# Side-chain swaps in a minibinder for a Rieske iron-sulfur subunit

The target is the Rieske iron-sulfur subunit of the cytochrome bc1 complex from Propionibacteriaceae.

Target sequence: MPYDRRTLLFTTSLAVAAVGLSSCRASGPTEPDPSAEALSMPLAEVPVGGGVILTDDPYVVTQPTAGEVKAFSNVCTHQHCPLSRVDGSEIICDCHGSRFSITDGSVTNGPARDPLPSYPARVEGDTVHVN

The site consists mostly of loops, including an acidic stretch, Thr55-Asp56-Asp57-Pro58, and a partly polar, partly nonpolar patch around Asn74, Val75, His80 and Pro82.

Starting binder, 94 residues: QFIKYAKNPKNVKKLLNKYGKKIEILKKPFIYEDDEFVSIIYFAKDEDGKRYRLVFPYPNEDFYEDYEDYDERKVFLGIPNEKKPLKRKQIKIQ

This is the structural model for those sequences.
């Protein structure tokens, strides 16, 4: 039975790795939200190490590192104030001072308690595709 | 009741004109809901072409009592550029 223990160990290790990936599930959904429109925009419009709050769509689009994009709701999770701007690595809500990470939408300053909802985002060539 | 009023773009435009803003609503409102709030979001621009996101939050039925002092008029007063801007040091004094 030469493969039983090796096969089991690899399967167990893959399951542990999948559990590690399951820890990343707190970072948001992977499927498009049918209630929000899909869009595309030039990658050059998204500052590296920052982001842009879209004025015509319900998103903030961030680029924490060059070529890596993220998209979040542009509505504060505290009391639904519109998010005001991106300042360096934080997304700012001026209503009560809540702040959120450009990386994963997590709360970096209260009174908000919940992270920003995430939307799928990817780069193809020079174009960002959101939702 | 306010949510029904705010779903009609003509009512929102009328309200914003009362506050001295000539606002053009650019598209149908987006409705965003989580466990605590239902919000109606408008995308608009003023006569100078400056763009706005106008968010009209209302506490969800399940959480209305938790926000018993919630003032629906504060939602309107929270429209960008309708308040005296807070200075950075007043907001972020450490």
């Amino acid at each position: 039975m030469p493969y039983d223990r090796r096969t089991l160990l690899f399967t167990t290790s893959l399951a542990v790795a999948a559990v590690g990936l399951s820890s990343c599930r707190a970072s948001g959904p992977t499927e498009p939200d049918p209630s929000a429109e899909a869009l595309s925009m030039p990658l050059a419009e998204v500052p590296v190490g920052g982001g842009v709050i879209l004025t015509d769509d319900p998103y903030v689009v961030t680029q924490p590192t060059a070529g890596e994009v993220k998209a979040f709701s542009n509505v504060c999770t505290h009391q639904h104030c519109p998010l005001s701007r991106v300042d360096g690595s934080e997304i700012i809500c001026d209503c009560h001072g809540s702040r959120f990470s450009i990386t994963d939408g997590s709360v970096t300053n209260g009174p908000a308690r919940d992270p920003l909802p995430s939307y799928p985002a990817r780069v193809e060539g020079d174009t960002v595709h959101v939702n | 009741q306010f949510i029904k009023y705010a779903k009609n773009p003509k009512n929102v435009k009328k309200l914003l004109n009362k506050y001295g803003k000539k606002i053009e609503i650019l598209k149908k409102p987006f409705i965003y809901e989580d466990d605590e709030f239902v919000s109606i979001i408008y995308f608009a621009k003023d006569e100078d072409g400056k763009r706005y996101r106008l968010v009209f939050p209302y506490p969800n039925e399940d959480f209305y009592e938790d926000y018993e002092d919630y003032d629906e008029r504060k939602v309107f007063l929270g429209i960008p550029n309708e308040k005296k801007p807070l200075k950075r040091k007043q907001i972020k004094i450490q």

Initially, binder Lys27, Phe30, Phe43 and Arg51 meet the acidic stretch, while binder Tyr32, Asp34, Phe37, Ser39 and Val55 surround target His80.

All structures and outcomes here come from computation rather than measurement. Each mutant is built on and compared with the template, the best design so far, and every swap is in the binder.

## K27R/F37W/R51L/V55M

Problem: Is K27R/F37W/R51L/V55M deleterious to binding?

Solution: Yes, it is predicted to be deleterious. Binder Lys27 and Arg51 form salt bridges with target Asp57 and Asp56, while binder Phe37 and Val55 lie against target His80. The mutant cannot be placed reliably. Leucine cannot form a salt bridge, but any of the swaps could be responsible.

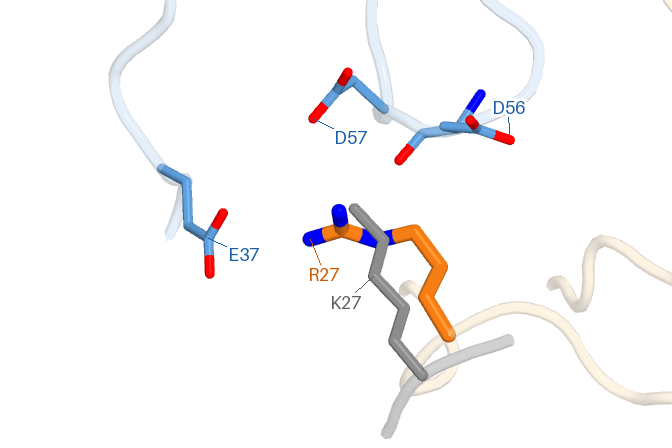
K27R overlaid on the template pose, with the old side chain gray, the new one orange, and target Glu37, Asp56 and Asp57 blue. Only one of the repeated predictions is pictured each time, with dashes for its possible hydrogen bonds; the discussion ignores those that don't recur across predictions.

## Y52T

Problem: If Y52T is made, does binding suffer?

Solution: Yes, predicted binding suffers. Binder Tyr52, in strand 3, makes no lasting target contact, and the mutant has no dependable pose. Contacts do not explain this; perhaps the ring supports the binder's fold.

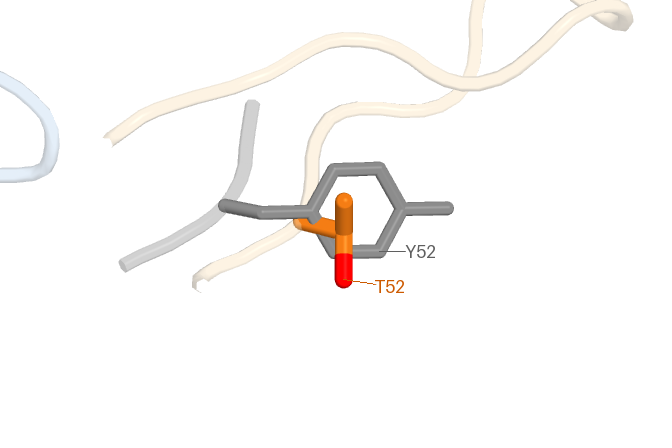
Y52T overlaid on the template pose, with no target residue close enough to draw.

## E36G/F43Y/K92H

Problem: Will E36G/F43Y/K92H let the binder engage the target more strongly?

Solution: No, less strongly, by prediction. Binder Phe43, in strand 2, covers target Thr55 through Pro58. In the binder's loops, Glu36 only grazes the target and Lys92 has no steady partner. The mutant's placement is uncertain, so the added hydroxyl at 43 is only a suspect.

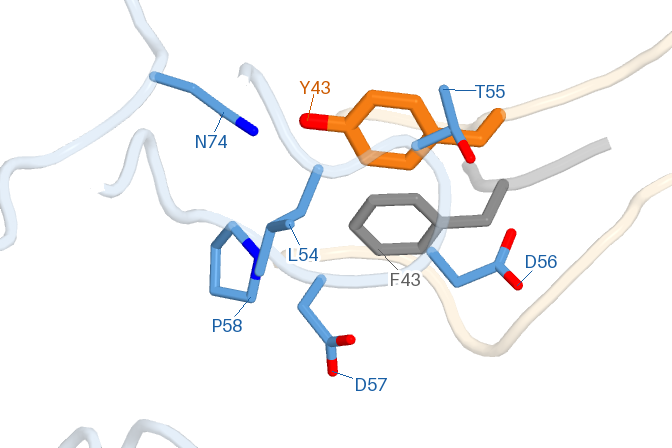
F43Y overlaid on the template pose, beside target Leu54 through Pro58.

## R53E

Problem: Does R53E help or hurt?

Solution: It hurts predicted binding. Binder Arg53, in strand 3, hydrogen-bonds to the backbone of target Asn74 and Leu83 and leans on target Pro82. Glutamate yields no reliable pose. It cannot donate those bonds, and its charge may be unwelcome near the acidic stretch.

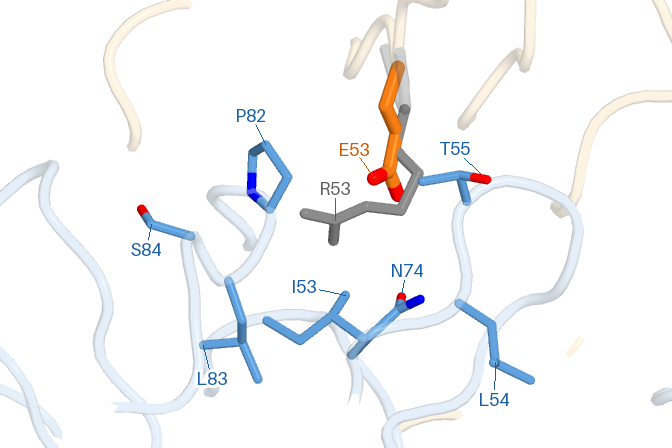
R53E overlaid on the template pose, near target Asn74, Pro82 and Leu83.

## R53Q

Problem: What is the binding outcome of R53Q?

Solution: Greatly improved predicted binding. Binder Gln53 gives up arginine's backbone bonds but hydrogen-bonds to target Asn74 and stays against target Pro82. The pose shifts, and binder Arg51 gains a hydrogen bond to target Thr55. Since glutamine beats both arginine and glutamate, this spot seems to prefer an uncharged polar group. This mutant becomes the template.

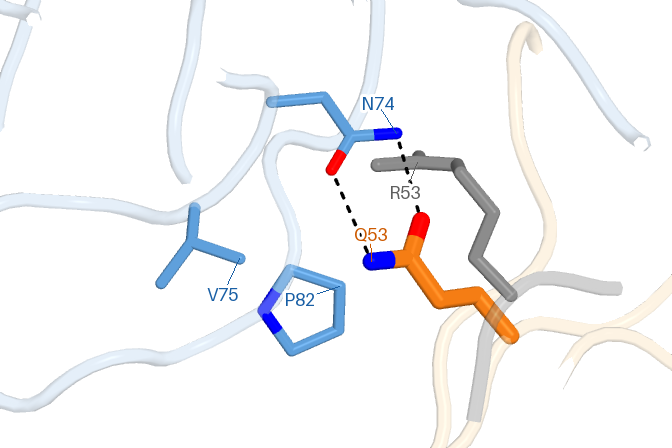
R53Q, with the old binder overlaid on the new pose, near target Asn74, Val75 and Pro82.

## Q1E

Problem: Is Q1E deleterious to binding?

Solution: Yes, severely so in the prediction. Neither residue at the binder's N-terminus holds a target contact, yet the pose moves and binder Ile41 leaves target Val75. Local contacts do not explain so large a loss.

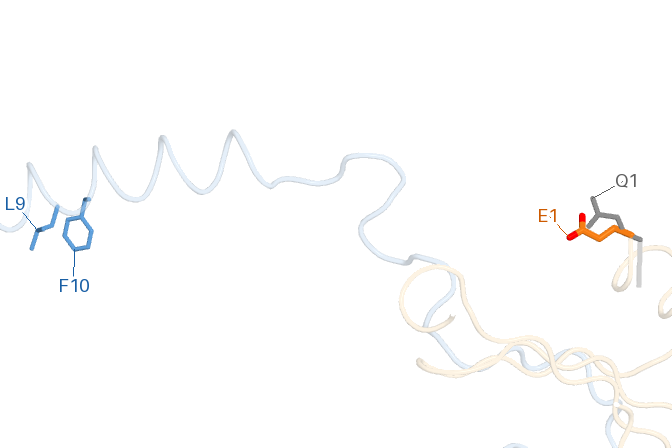
Q1E with target Leu9 and Phe10.

## F43Y

Problem: If F43Y is made alone, does binding suffer?

Solution: Yes, modelled binding suffers badly. Binder Tyr43 keeps phenylalanine's contacts with target Thr55, Asp56 and Asp57 but loses Pro58. The binder shifts, and its Arg51 no longer hydrogen-bonds to target Thr55. The hydroxyl, the only chemical difference, probably fits poorly against this loop.

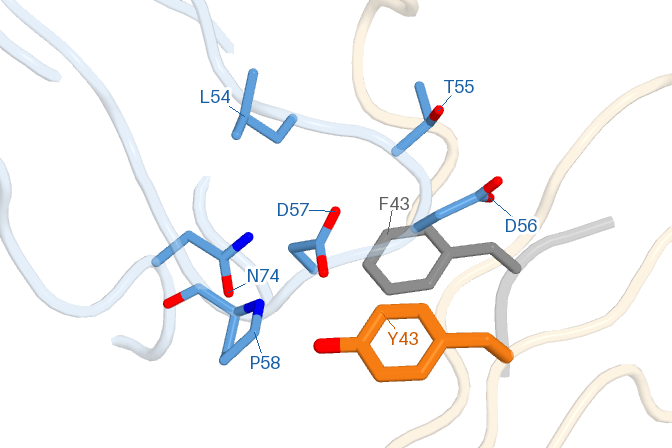
F43Y beside target Leu54 through Pro58 and Asn74.

## N81M

Problem: Will N81M let the binder engage the target more strongly?

Solution: No, it is expected to engage far less strongly. Binder loop residue Asn81 hydrogen-bonds to the backbone of target Ile53, and its own backbone bonds to that of target Ser84. The mutant finds no convincing pose. Methionine's nonpolar side chain cannot replace the amide, which this template's pose may depend on.

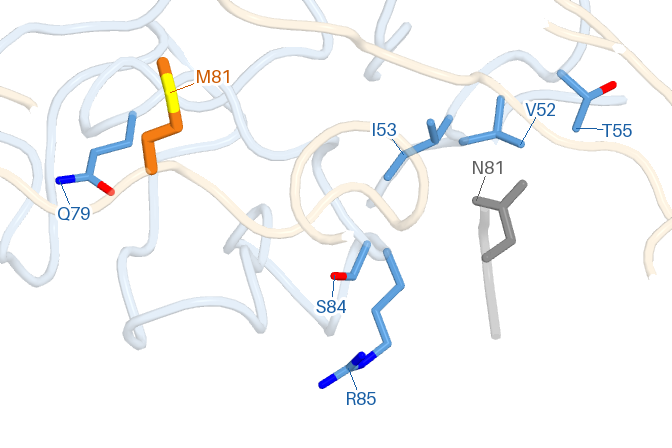
N81M overlaid on the template pose, near target Ile53, Thr55 and Ser84.

## E33D/R51K/P57L

Problem: Does E33D/R51K/P57L help or hurt?

Solution: It hurts predicted binding greatly. Binder Lys51 keeps the salt bridge to target Asp56 but lacks arginine's hydrogen bond to target Thr55. Binder Leu57 rests on target His80, which proline only brushes, and binder position 33 remains without a partner. The pose also shifts, and no swap can be singled out.

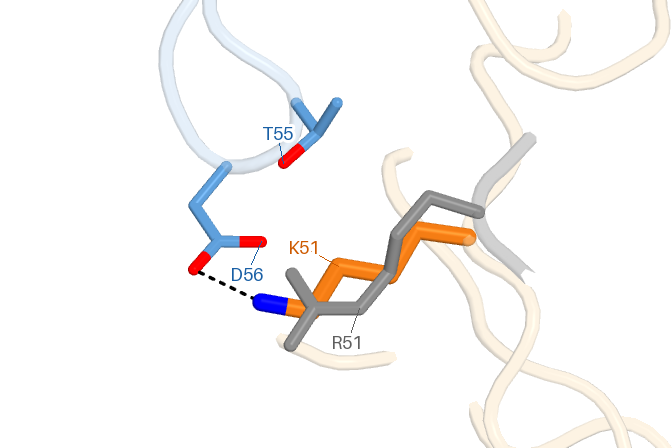
R51K with target Thr55 and Asp56.

## L26W/E61S/D62T/P85G

Problem: What is the binding outcome of L26W/E61S/D62T/P85G?

Solution: Sharply impaired computed binding. All four sit in binder loops. Ser61 loses glutamate's salt bridge to target Arg5, and Thr62 loses a faint contact there. Trp26 settles on target Asp56, while Gly85 stays marginal. As the binder moves, its Arg51 loses the hydrogen bond to target Thr55. The lost polar contacts may outweigh the gains.

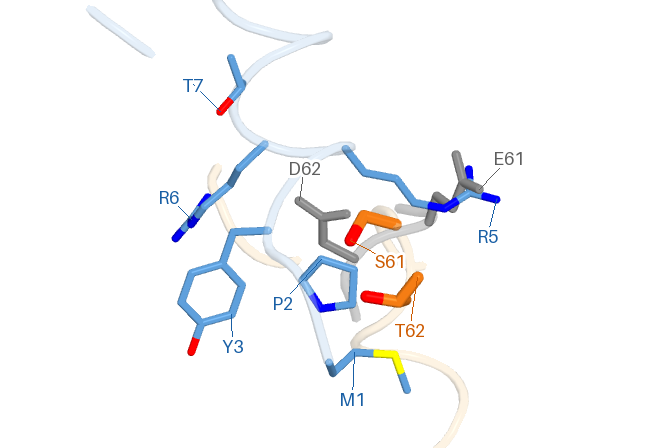
E61S/D62T near the target's N-terminus, including Arg5 and Arg6.

## R51T/D62I/E82Q

Problem: Is R51T/D62I/E82Q deleterious to binding?

Solution: Yes, it is predicted to be highly deleterious. Binder Arg51 holds target Thr55 and Asp56, whereas binder Asp62 and Glu82 merely skim the target. No trustworthy pose emerges. Short, uncharged threonine cannot supply the salt bridge, making R51T a plausible but unproven cause.

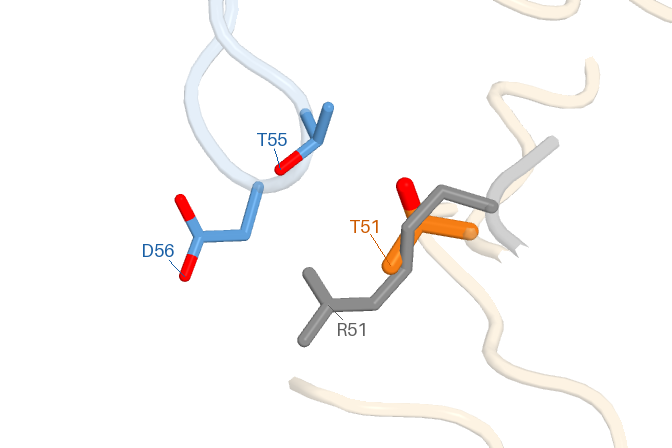
R51T with target Thr55 and Asp56.

## F37W/V55F/R88W

Problem: If F37W/V55F/R88W is made, does binding suffer?

Solution: No, predicted binding actually improves. Binder Trp37, in strand 2, keeps phenylalanine's contacts with target Gln79 and His80. Binder Phe55, in strand 3, covers target Cys81 and Pro82 instead of His80 and Pro82. Binder Trp88, in strand 5, also reaches Pro82, whereas arginine only grazes target Cys95. In the shifted pose, binder Lys27 adds a salt bridge to target Glu37.

Aromatic faces stack well on proline, which may explain the gain, though the swaps share the credit. All three enter the template.

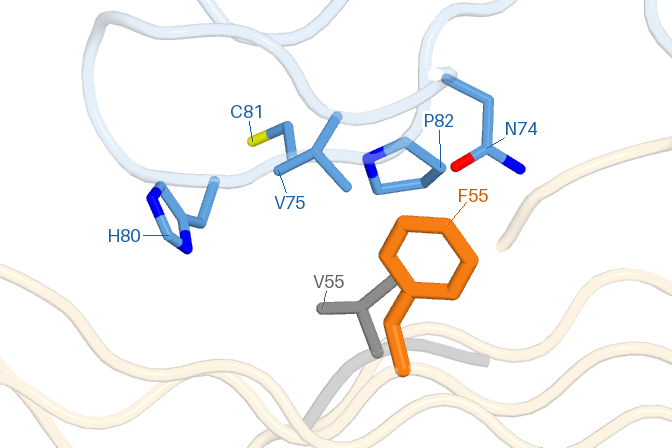
V55F with target Val75, His80, Cys81 and Pro82.

## E36L/F43M/R51K/Y67Q

Problem: Will E36L/F43M/R51K/Y67Q let the binder engage the target more strongly?

Solution: No, less strongly, as modelled. Binder Met43 and Lys51 keep their predecessors' partners on the acidic stretch. However, binder Leu36 loses a salt bridge to target Arg113, binder Gln67 loses tyrosine's contact with target Gln79, and binder Lys27 no longer pairs with target Glu37. These peripheral losses may add up.

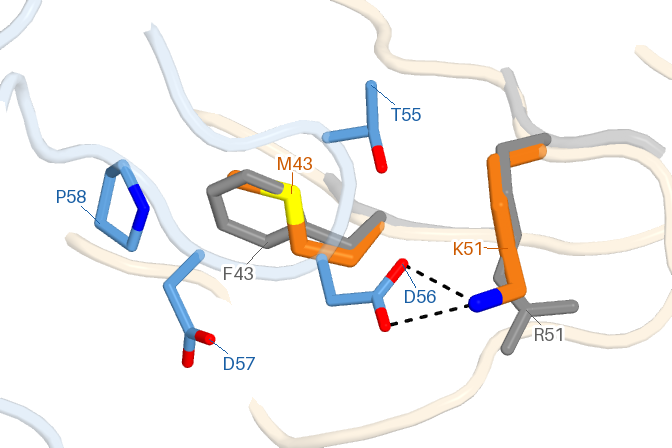
F43M/R51K, with the old binder overlaid on the new pose, beside target Thr55 through Pro58.

## K27Y/D34V/D35M/W37H

Problem: Does K27Y/D34V/D35M/W37H help or hurt?

Solution: It hurts predicted binding severely. Binder Lys27 pairs with target Glu37 and Asp57, binder Asp34 hydrogen-bonds to target His80, and binder Trp37 covers target Gln79 and His80; binder Asp35 is peripheral. The mutant cannot be positioned with confidence. Losing lysine's charge and aspartate's hydrogen bond may weaken both patches at once.

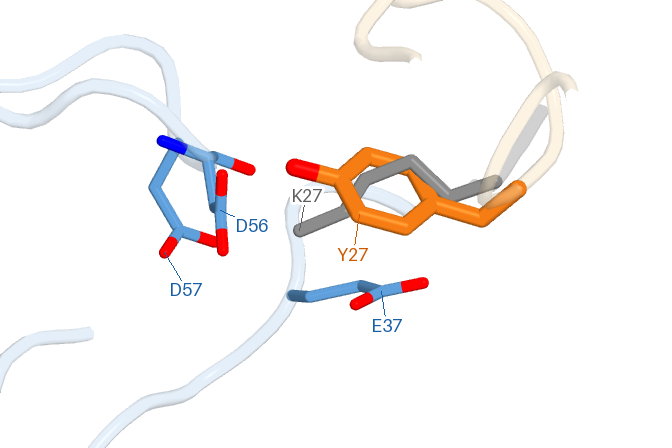
K27Y overlaid on the template pose, near target Glu37, Asp56 and Asp57.

## D34E/E36D/F43G/F55M

Problem: What is the binding outcome of D34E/E36D/F43G/F55M?

Solution: Greatly impaired predicted binding. Binder Gly43 loses the ring's contacts with target Asp56, Asp57 and Pro58, and binder Asp36 misses target Arg113. Binder Glu34 still hydrogen-bonds to target His80 but no longer packs there, while binder Met55 trades target Cys81 for Val75. A gap at 43 probably matters, although its effect is not isolated.

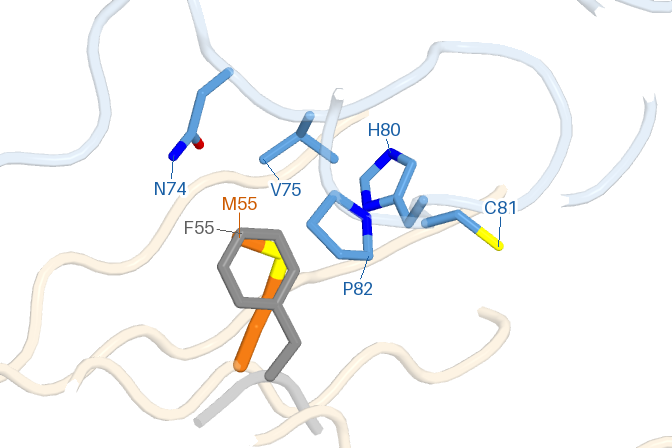
F55M with target Val75, His80, Cys81 and Pro82.

## Y32L/P57T/L77I/N81D

Problem: Is Y32L/P57T/L77I/N81D deleterious to binding?

Solution: No, it is predicted to be advantageous. Binder Leu32, in strand 1, keeps target Val75 and His80 but releases Pro117. Binder Thr57, in strand 3, sits against His80, which proline hardly reaches. Binder positions 77 and 81 lack steady contacts before and after, so Asn81's earlier bonds are no longer at stake.

Binder Gln53 and Lys74 gain hydrogen bonds to target Asn74 and Gln79, respectively, suggesting a better overall fit. All four swaps enter the template.

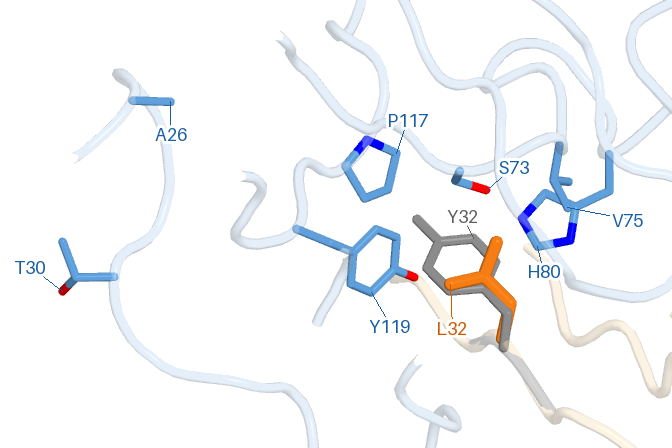
Y32L with target Val75, His80, Pro117 and Tyr119.

## E72N

Problem: If E72N is made, does binding suffer?

Solution: No, predicted binding holds about steady. Neither side chain at this binder loop position keeps a target contact, so its charge seems unimportant. The template retains Glu72.

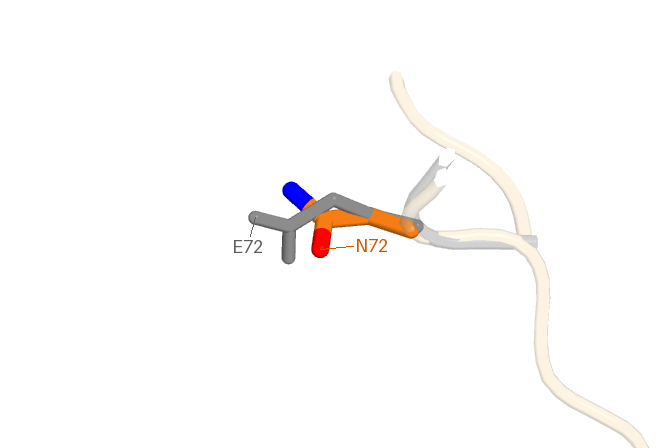
E72N, with no target residue close enough to draw.

## F30M/Q53K/F76M/P85L

Problem: Will F30M/Q53K/F76M/P85L let the binder engage the target more strongly?

Solution: No, far less strongly, by prediction. The pose shifts, and the methionines cover less than the rings: binder Met30 loses target Ser35 and Ala36, and binder Met76 loses target Cys81 and Cys95. Binder Lys53 bonds to target backbone but no longer to Asn74, and binder Leu85 loses proline's glancing contacts. Thinner packing and a charge at 53 may both contribute.

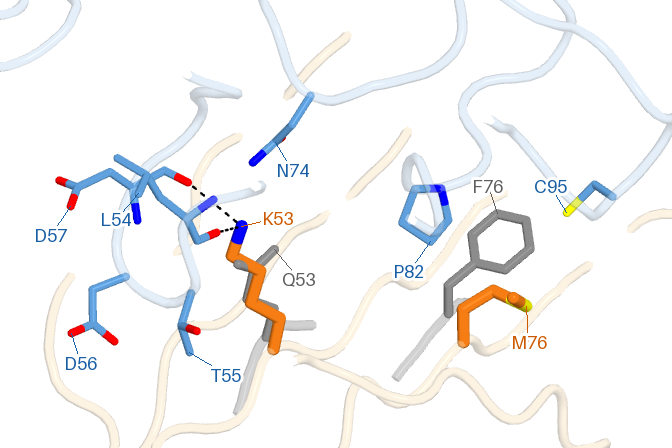
Q53K/F76M with target Leu54 through Asp57, Asn74, Pro82 and Cys95.

## F30H/E36R/S39I/Q53R

Problem: Does F30H/E36R/S39I/Q53R help or hurt?

Solution: It hurts computed binding greatly. Binder Arg36 gains a salt bridge to target Asp114, but binder His30 loses target Ser35, and binder Arg53 loses the bond to target Asn74. Binder Ile39 lacks serine's hydroxyl for bonding to target His80, and binder Asp34 also loses its His80 bond in the shifted pose. The new charge pair apparently cannot compensate.

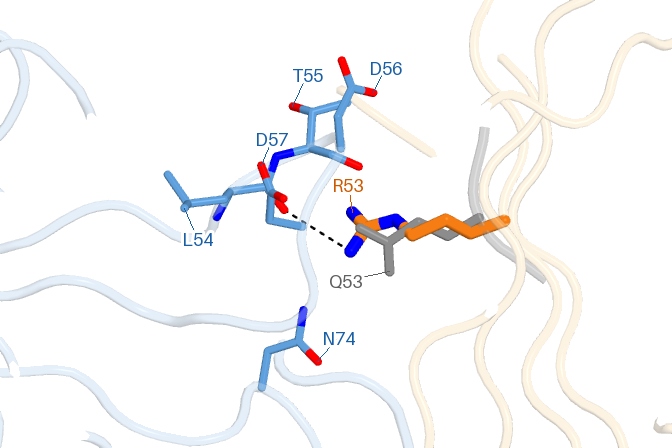
Q53R with target Leu54 through Asp57 and Asn74.

## What this target wants from a binder

The best design carries Y32L/F37W/R53Q/V55F/P57T/L77I/N81D/R88W. It is predicted to bind far better than the start, with a confidently modelled interface.

Final sequence: QFIKYAKNPKNVKKLLNKYGKKIEILKKPFILEDDEWVSIIYFAKDEDGKRYQLFFTYPNEDFYEDYEDYDERKVFIGIPDEKKPLKWKQIKIQ

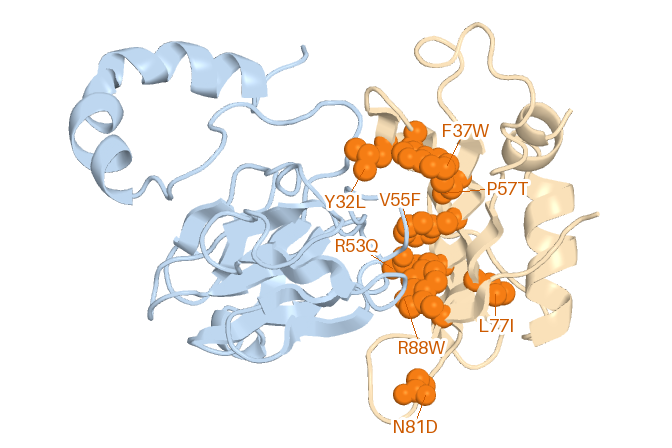
The final complex, with the target pale blue, the binder pale orange and side chains that differ from the start as orange spheres.

The predictions favor a neutral amide at binder position 53, where glutamine links target Asn74 to the backbone of Leu54 and Thr55. This is the only gain traced to a single swap.

Along the target's acidic stretch, they favor positive charges, binder Lys27 and Arg51, beside nonpolar rings, binder Phe30 and Phe43. Around target His80, they favor hydrogen bonds from binder Asp34 and Ser39, with packing from binder Leu32, Trp37 and Thr57. Over target Pro82, they favor aromatics: binder Phe55, Phe76 and Trp88. Most of these preferences are inferred from contacts and combined swaps.

The predictions disfavor a charge at binder position 53 and tyrosine at 43. Mutants that replace binder Lys27 or Arg51, remove the ring at 43, or strip the hydrogen bonds to target His80 also fare poorly, though always alongside other swaps. Even positions without target contacts deserve care, as Y52T and Q1E show.